The target is a TIR-like domain protein annotated as ThsB, from the bacterial Thoeris antiphage system. The site is a stretch of loops, a short helix and neighbouring strands, offering aromatic side chains, lysines and exposed backbone.

Target sequence: MANKIFVSYKDDYEGRIYKNLLVAWSENKNFPEISFYDNSVGTSINSTNAYYIKQVILEKIKKSDVFLCLIGEHTYKSEWVAWEIEKAKELNKKILAVKIEKHYFTPTNLFGIGAKWALDFSKASILDVIN

Starting minibinder: DPELERDKEEARRRAGEAEAATRDPEVKQIYRDVRDGLSLGFGNGMLIRMLRVLEAKLRARARFLGPEAARRFFEASRRIRRRAAALQ

Computed backbone of the complex, before any changes:
């Protein structure tokens, strides 16, 4: 059973709501601990200021058992999410992809890397693919 | 749609044959992801997008493919993409 999940999400209204639902579930001992990076400041990945943020995110991914990509309406456009997926792949992490809504576009670099899919957002669907 | 499900079944078979025809771990993983995705109930738009991306990845690694098995898979994948597009 996985103990710690790093959650990659677009830091917008929808992404924050659903990330916070995962955090609330982790307060239950029957759900893994949630790790994430709060980029509500909105620092661009292309900025020279992003170097420190990248190191913090890498450390959090390294310490996790599972990388979970939370797919909201605009997540497919996020350069941070795309970068985080590549790092999780490079670190050979187990990768989960969870769609908040079935019809949302998927970051294309999730295809072909062995990701497991939850096509809806529910505790049951997510727990089913963690193992 | 029963015709699309038949096409998916064929493509899963061709992907399994194509996986067996290569020694490259990345190509093997791509074919495994094709089979998984064809079984997961993706909607038609996501199915088309997945297949276009994975076909492109396979073509980029052409020297690692079993060529006959790959050809059969690409034919099956194209059939799915055409039928899924027609169904919207």
């Amino acid at each position: 059973m996985a103990n710690k999940i790093f959650v990659s999400y677009k830091d917008d209204y929808e992404g924050r709501i659903y990330k916070n639902l995962l955090v609330a579930w982790s307060e239950n001992k029957n759900f893994p601990e949630i790790s994430f990076y709060d980029n509500s400041v909105g620092t661009s990945i292309n900025s020279t200021n992003a170097y420190y943020i990248k190191q913090v995110i890498l450390e959090k991914i390294k310490k996790s058992d599972v990388f979970l990509c939370l797919i909201g309406e605009h997540t497919y456009k996020s350069e941070w999410v795309a970068w985080e997926i590549e790092k999780a792949k490079e670190l050979n992490k187990k990768i989960l992809a969870v769609k908040i809504e079935k019809h949302y576009f998927t970051p294309t670099n999730l295809f072909g890397i062995g990701a497991k899919w939850a096509l809806d957002f529910s505790k049951a669907s997510i727990l089913d693919v963690i193992n | 749609d029963p015709e699309l499900e038949r096409d998916k079944e064929e493509a899963r078979r061709r992907a399994g044959e194509a996986e067996a025809a290569t020694r490259d771990p990345e190509v093997k993983q791509i074919y495994r992801d094709v089979r998984d995705g064809l079984s997961l109930g993706f909607g038609n738009g996501m199915l088309i997008r997945m297949l276009r991306v994975l076909e492109a990845k396979l073509r980029a690694r052409a020297r690692f493919l079993g060529p006959e098995a790959a050809r059969r898979f690409f034919e099956a994948s194209r059939r799915i993409r055409r039928r899924a597009a027609a169904l919207q």

All structures here are computed, and each effect on binding is a prediction from the modelled interface, not a measurement. The binder has 88 residues, so anything numbered 99 or higher is the target's. Each mutant is made from the parent, meaning the best design so far.

The first mutant is Leu40→Tyr/Met46→Thr/Met50→Trp. Leu40, in the binder's second helix, rests on target Trp117. In the third helix, Met46 touches Lys99, Phe111 and Trp117, and Met50 touches Phe111. Put simply, this binder is predicted to stick far less tightly. No reliable binding mode emerges. The larger rings may crowd the target's aromatics, but no single substitution can be blamed.

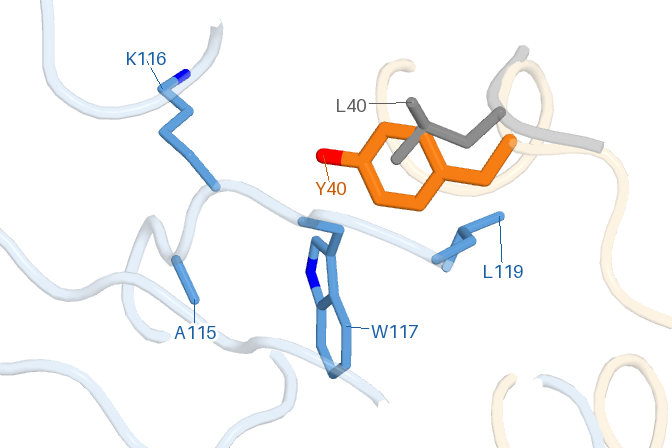
Leu40→Tyr overlaid on the parent's pose near Trp117 and Leu119, with the old side chain gray, the new one orange and target residues blue. Here and below, any dashes link polar atoms that lie close in one sampled model; the text counts only contacts that most of the models share.

Next is Asp1→Ser/Met46→Glu/Arg49→His. Asp1 has no steady contact, Met46 lies against Lys99, Phe111 and Trp117, and Arg49, a turn along, leans on Phe105. The model calls this a much better binder, and it becomes the parent. Glu46 forms a salt bridge with Lys99 and hydrogen-bonds to Thr106, backbone included. His49 touches Phe105 and Phe111 and also bonds to the Thr106 backbone. These polar pairings probably outweigh the loss of binder Asp36's salt bridge to Lys116. Ser1 stays uninvolved.

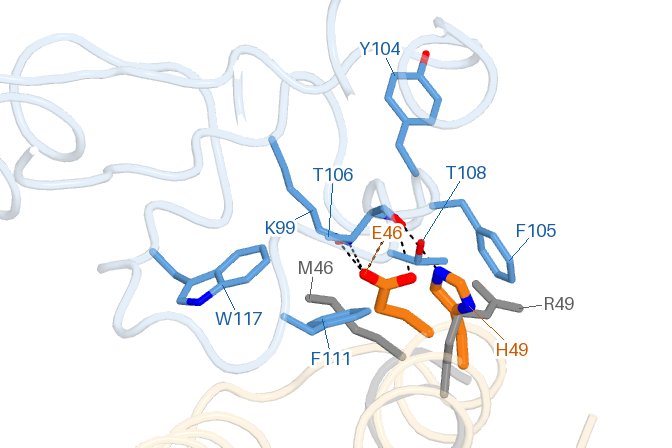
Met46→Glu/Arg49→His with Lys99, Phe105, Thr106 and Phe111.

Leu40→Trp enlarges the leucine lying on Trp117. For this binder, the substitution is expected to hinder binding severely. The indole reaches Lys99 and Lys102 as well as Trp117, but in the binder's adjoining loop, Gly41 loses its backbone hydrogen bond to Lys102 and Phe42 leaves Leu119. The bulk seems to unseat that loop.

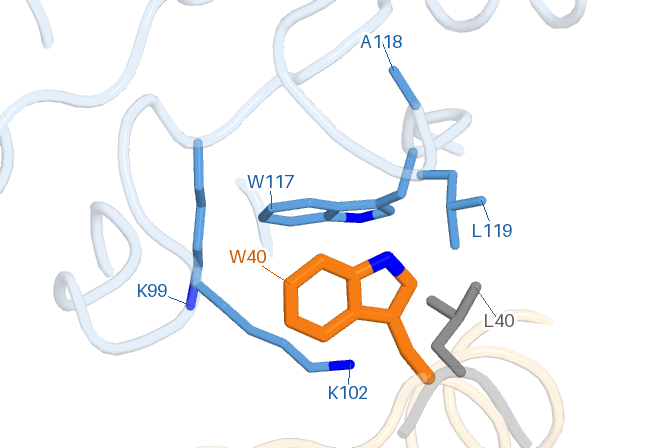
Leu40→Trp with Lys99, Lys102 and Trp117.

Phe42→Ile/Glu46→Asp/Leu54→Lys changes the loop ring on Trp117 and Leu119, the acid paired with Lys99, and a third-helix leucine on Phe111. The modelled complex seems far more loosely bound. Asp46 keeps the salt bridge and Thr106 bonds, but the binder shifts, with Ile42 moving to Phe111 and Lys54 bonding to the Thr108 backbone. Lost hydrophobic packing is a plausible cause.

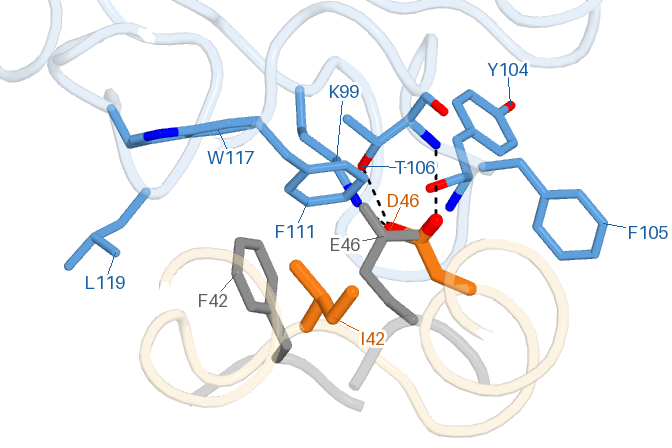
Phe42→Ile/Glu46→Asp with Lys99, Thr106, Phe111 and Trp117.

Leu40→Lys/Glu46→Asn/Val53→Glu alters the Trp117 contact, the Lys99 partner and a third-helix valine touching Thr108 and Phe111. Together they greatly weaken predicted binding, and the binder cannot be placed with confidence. Asparagine cannot form the salt bridge, and a carboxylate beside Phe111 may be costly to bury.

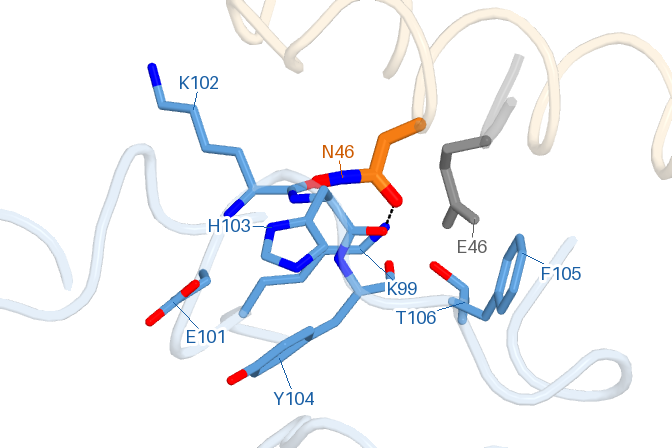
Glu46→Asn with Lys99, Phe105 and Thr106.

Gln29→Phe replaces a second-helix residue lying over Ile113 and Gly114. Against the parent, it computes as about equivalent and is not kept. The ring also touches Gly112, but this glycine-rich stretch presumably offers no pocket to reward it.

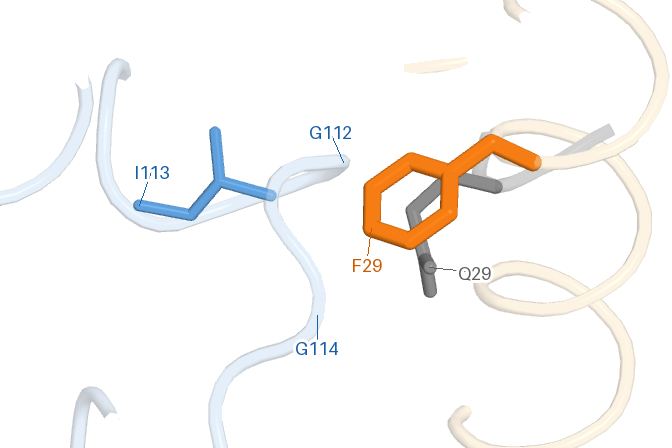
Gln29→Phe with Gly112, Ile113 and Gly114.

Gly43→Glu adds a side chain at a loop position with no steady target contact. In short, the binder is predicted to stick more tightly, and this is the new parent. Glu43 rests against His103, while His49 gains packing with Thr106 and Gln29 slips off Ile113. The likely benefit is a wider interface, perhaps helped by negative charge near Lys102, though no salt bridge appears there.

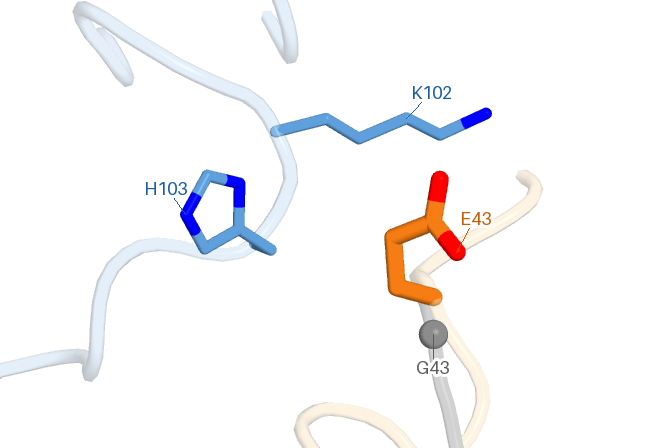
Gly43→Glu with Lys102 and His103.

In Asp33→Ser/Gly41→Glu/Glu46→Thr, the original second-helix aspartate hydrogen-bonds to the backbone of Gly112, Ile113 and Gly114, Gly41 bonds to Lys102, and Glu46 holds Lys99 and Thr106. By prediction, this is probably a much worse binder. Ser33 merely touches Gly112, and Thr46 trades the salt bridge for a hydrogen bond and lets go of Thr106. Glu41 keeps the backbone bond, so suspicion falls on the two missing acids.

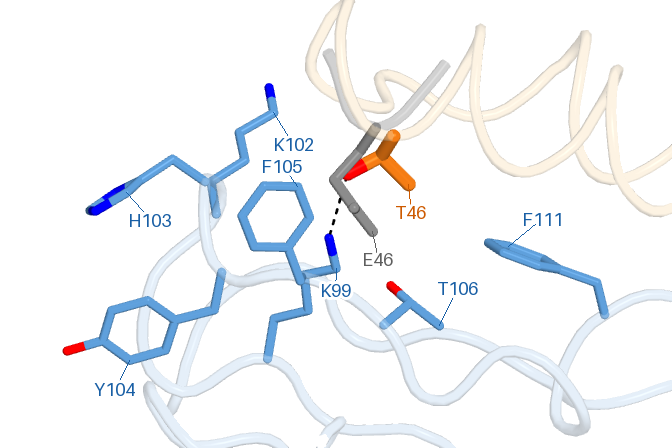
Glu46→Thr with Lys99, Thr106 and Phe111.

Leu40→Arg puts a charge where leucine meets Trp117. In the model it is roughly binding-neutral, so the parent stays. Arg40 touches both Trp117 and Leu119. Its flexible aliphatic stem can probably stand in for leucine in a way a rigid indole cannot.

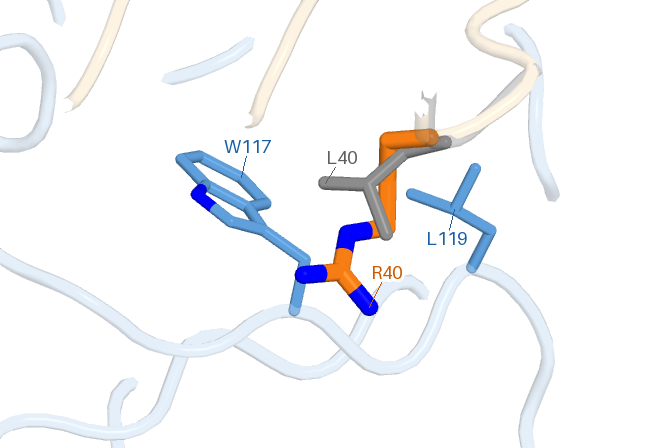
Leu40→Arg with Trp117 and Leu119.

Glu46→Trp replaces the acid that bonds to Lys99 and Thr106 and lies against Tyr104 and Phe105. The computed complex seems much more loosely bound. Trp46 contacts Lys99, Phe111 and Trp117 and still hydrogen-bonds to Thr106, but the salt bridge is gone, as are the Gly41–Lys102 and His49–Thr106 bonds. Extra hydrophobic surface apparently cannot pay for disrupting that network.

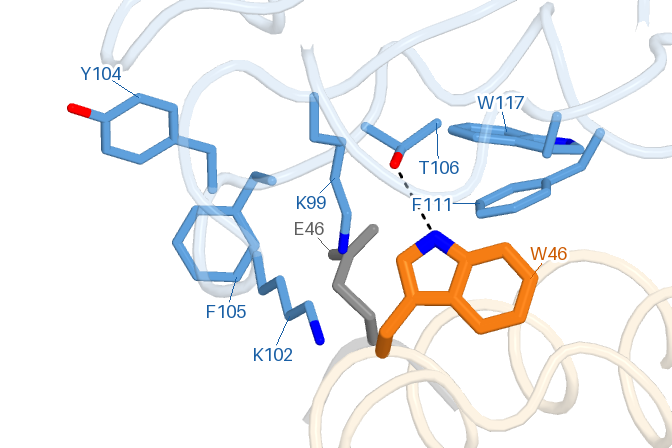
Glu46→Trp with Lys99, Thr106, Phe111 and Trp117.

Gly41→Tyr/Met50→Tyr/Lys57→Leu changes the glycine bonded to Lys102, the methionine on Phe111 and a third-helix lysine that bonds to Phe111's backbone. The set is predicted to weaken binding sharply, with no dependable pose. Leucine cannot make the lysine's hydrogen bond, and either tyrosine might be too large.

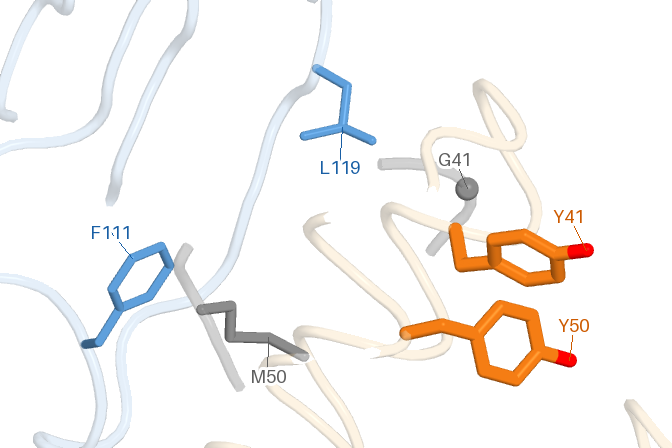
Gly41→Tyr/Met50→Tyr overlaid on the parent's pose, with Phe111 and Leu119.

Gln29→Met/Asp33→Leu/Gly41→Pro involves the glutamine on Gly114, the aspartate holding that same target loop, and the glycine bonded to Lys102. Compared with the parent, predicted binding is far worse, and the binder's position is uncertain. Leucine would leave the target backbone without its polar partner, while proline lacks an amide hydrogen and may distort the binder's loop.

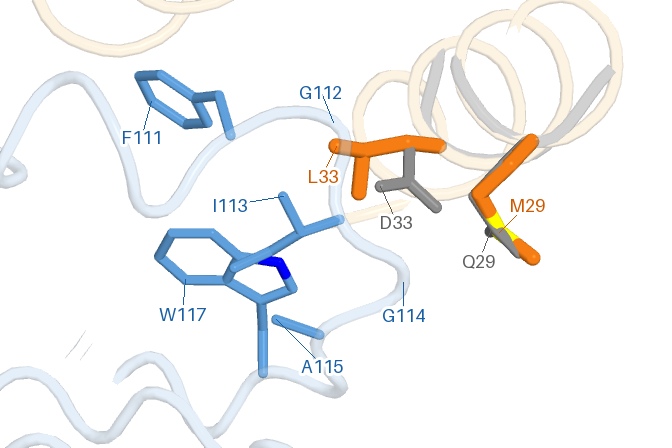
Gln29→Met/Asp33→Leu overlaid on the parent's pose, with Gly112, Ile113 and Gly114.

His49→Ile swaps out the ring that touches Phe105, Thr106 and Phe111 and bonds to the Thr106 backbone. Simply put, the binder is expected to stick less tightly. Ile49 retains only Phe105, which suggests that histidine's value lies in combining a flat packing face with a hydrogen-bonding nitrogen.

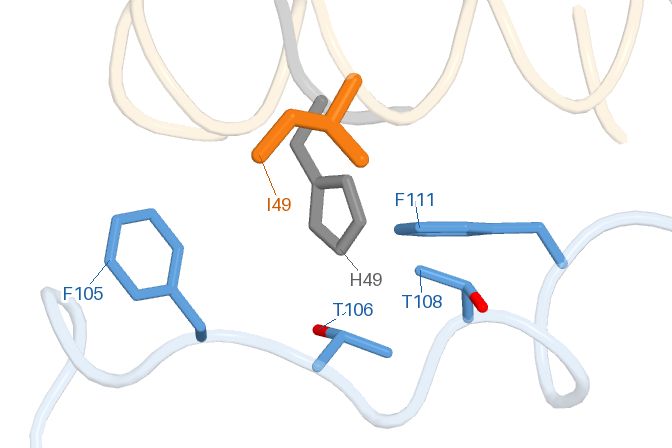
His49→Ile with Phe105, Thr106 and Phe111.

Asp33→Gln/Gly41→Glu/Leu54→Ile changes the residues meeting the Gly112–Gly114 backbone, Lys102 and Phe111, respectively. The prediction is a much worse binder, with no trustworthy contacts to inspect. Longer, uncharged glutamine may fit that backbone poorly, although the other substitutions could contribute.

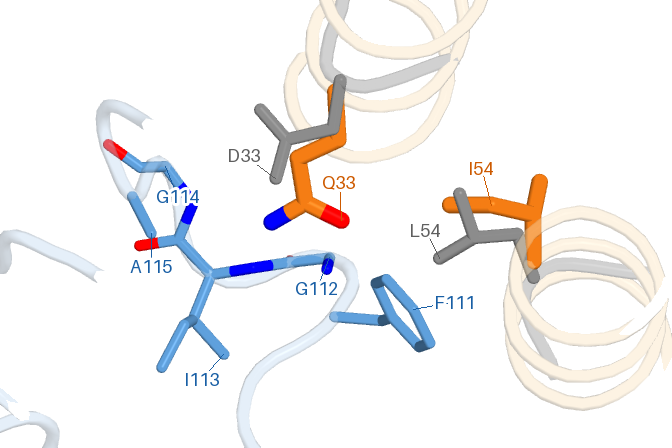
Asp33→Gln/Leu54→Ile overlaid on the parent's pose, with Phe111 through Ala115.

Glu46→Ile puts a branched hydrocarbon in place of the partner of Lys99 and Thr106. For this binder, that hinders modelled binding. Ile46 touches only His103, and His49 gives up Phe105 and its Thr106 backbone bond while gaining Thr108. The penalty is milder than tryptophan's, perhaps because isoleucine removes the polar bonds without adding so much bulk.

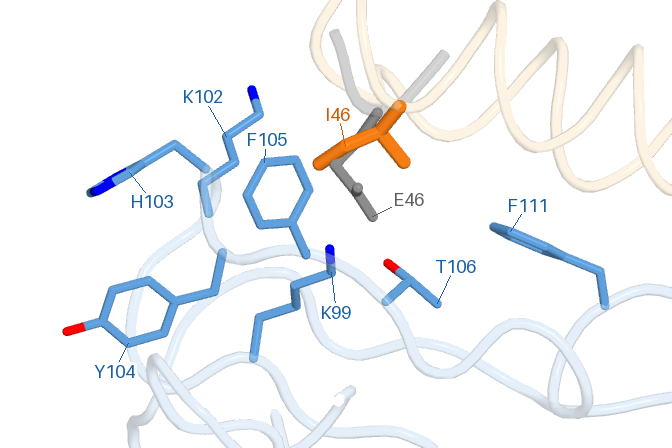
Glu46→Ile with Lys99, His103 and Thr106.

Val53→Thr introduces a hydroxyl where valine meets Thr108 and Phe111. The predicted complex seems about as tightly bound, and valine stays. Thr53 makes the same contacts, so the small branched shape may matter more than being strictly nonpolar.

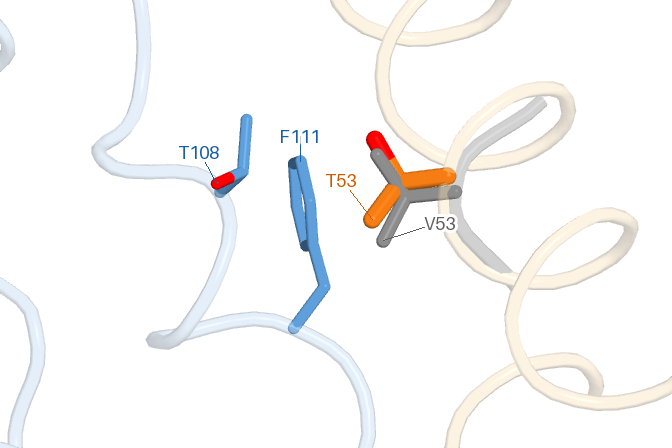
Val53→Thr with Thr108 and Phe111.

Ile30→His/Glu43→Asp/Glu46→Arg alters a second-helix residue that grazes Gly112, the His103 contact and the Lys99 salt bridge. It weakens computed binding drastically and leaves no convincing pose. Arginine facing Lys99 should be repulsive, making it the leading suspect, though its effect is not isolated.

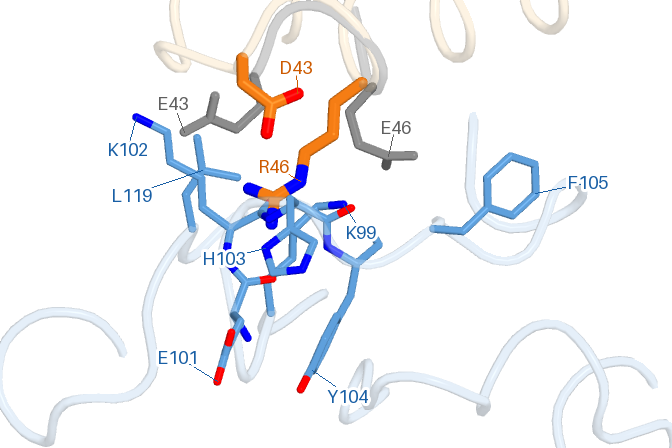
Glu43→Asp/Glu46→Arg overlaid on the parent's pose, with Lys99, Lys102 and His103.

In Asp36→Glu/His49→Arg/Leu54→Ala, the second-helix aspartate only brushes Lys116, His49 engages Phe105, Thr106 and Phe111, and Leu54 sits on Phe111. Relative to the parent, binding is predicted to be worse. Glu36 gains a salt bridge to Lys116, but Arg49 keeps only Phe105 and Ala54 has no steady contact. That bridge seemingly cannot offset the losses at Thr106 and Phe111.

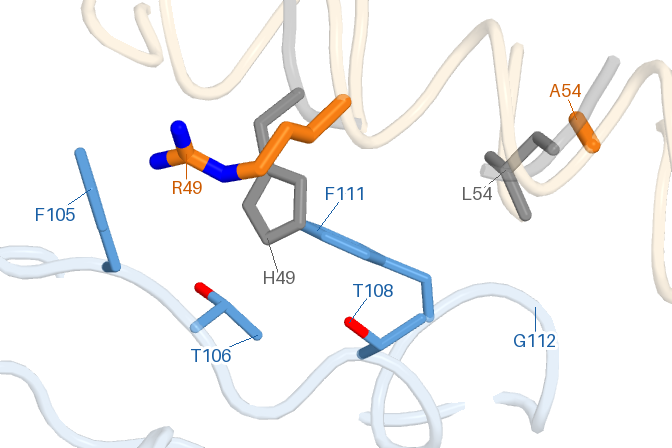
His49→Arg/Leu54→Ala with Phe105, Thr106 and Phe111.

Glu43→Trp replaces the loop glutamate resting on His103. In plain terms, the modelled binder sticks less tightly. Trp43 bonds to the backbone of Lys102 and His103 and touches His103 and Phe105, so its own contacts do not explain the drop. The cost may be the missing charge, or the packing lost between Glu46 and Lys99 and between His49 and Thr106.

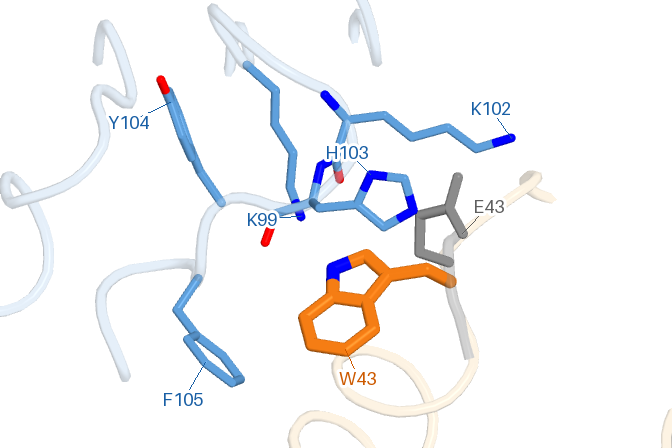
Glu43→Trp with Lys102, His103 and Phe105.

The best design overall carries Asp1→Ser/Gly43→Glu/Met46→Glu/Arg49→His. It is predicted to bind far better than the starting design, with a confidently modelled interface.

Final sequence: SPELERDKEEARRRAGEAEAATRDPEVKQIYRDVRDGLSLGFENGELIHMLRVLEAKLRARARFLGPEAARRFFEASRRIRRRAAALQ

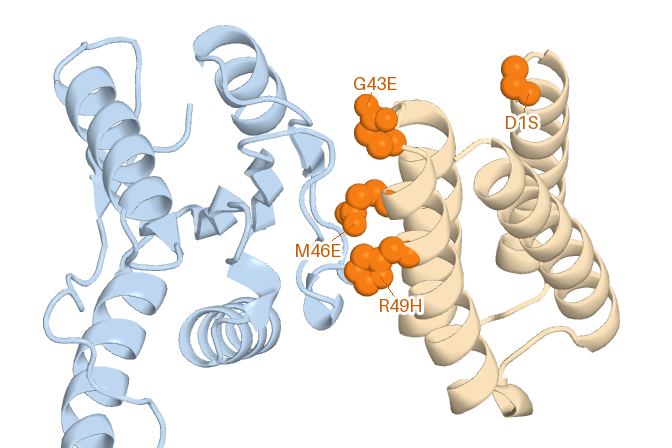
The final complex, with the target pale blue, the binder pale orange and side chains that differ from the start as orange spheres.

For this target, the predictions favor well-placed polar groups around modest hydrophobic packing. The clearest preferences are glutamate at binder position 46 for Lys99 and Thr106, histidine at 49 for Thr106 and the nearby phenylalanines, and glutamate at 43 against His103. Each is supported by single substitutions.

They also favor keeping Asp33 on the Gly112–Gly114 backbone, Gly41 and Phe42 in the loop, and Met50, Leu54 and Lys57 around Phe111, though these were changed only in combination. There is room for phenylalanine at 29, arginine at 40 and threonine at 53, without a predicted gain. The things to avoid are tryptophan at 40, 43 or 46 and any loss of the acid at 46. In these models, a bigger side chain often picks up contacts of its own while costing its neighbours theirs.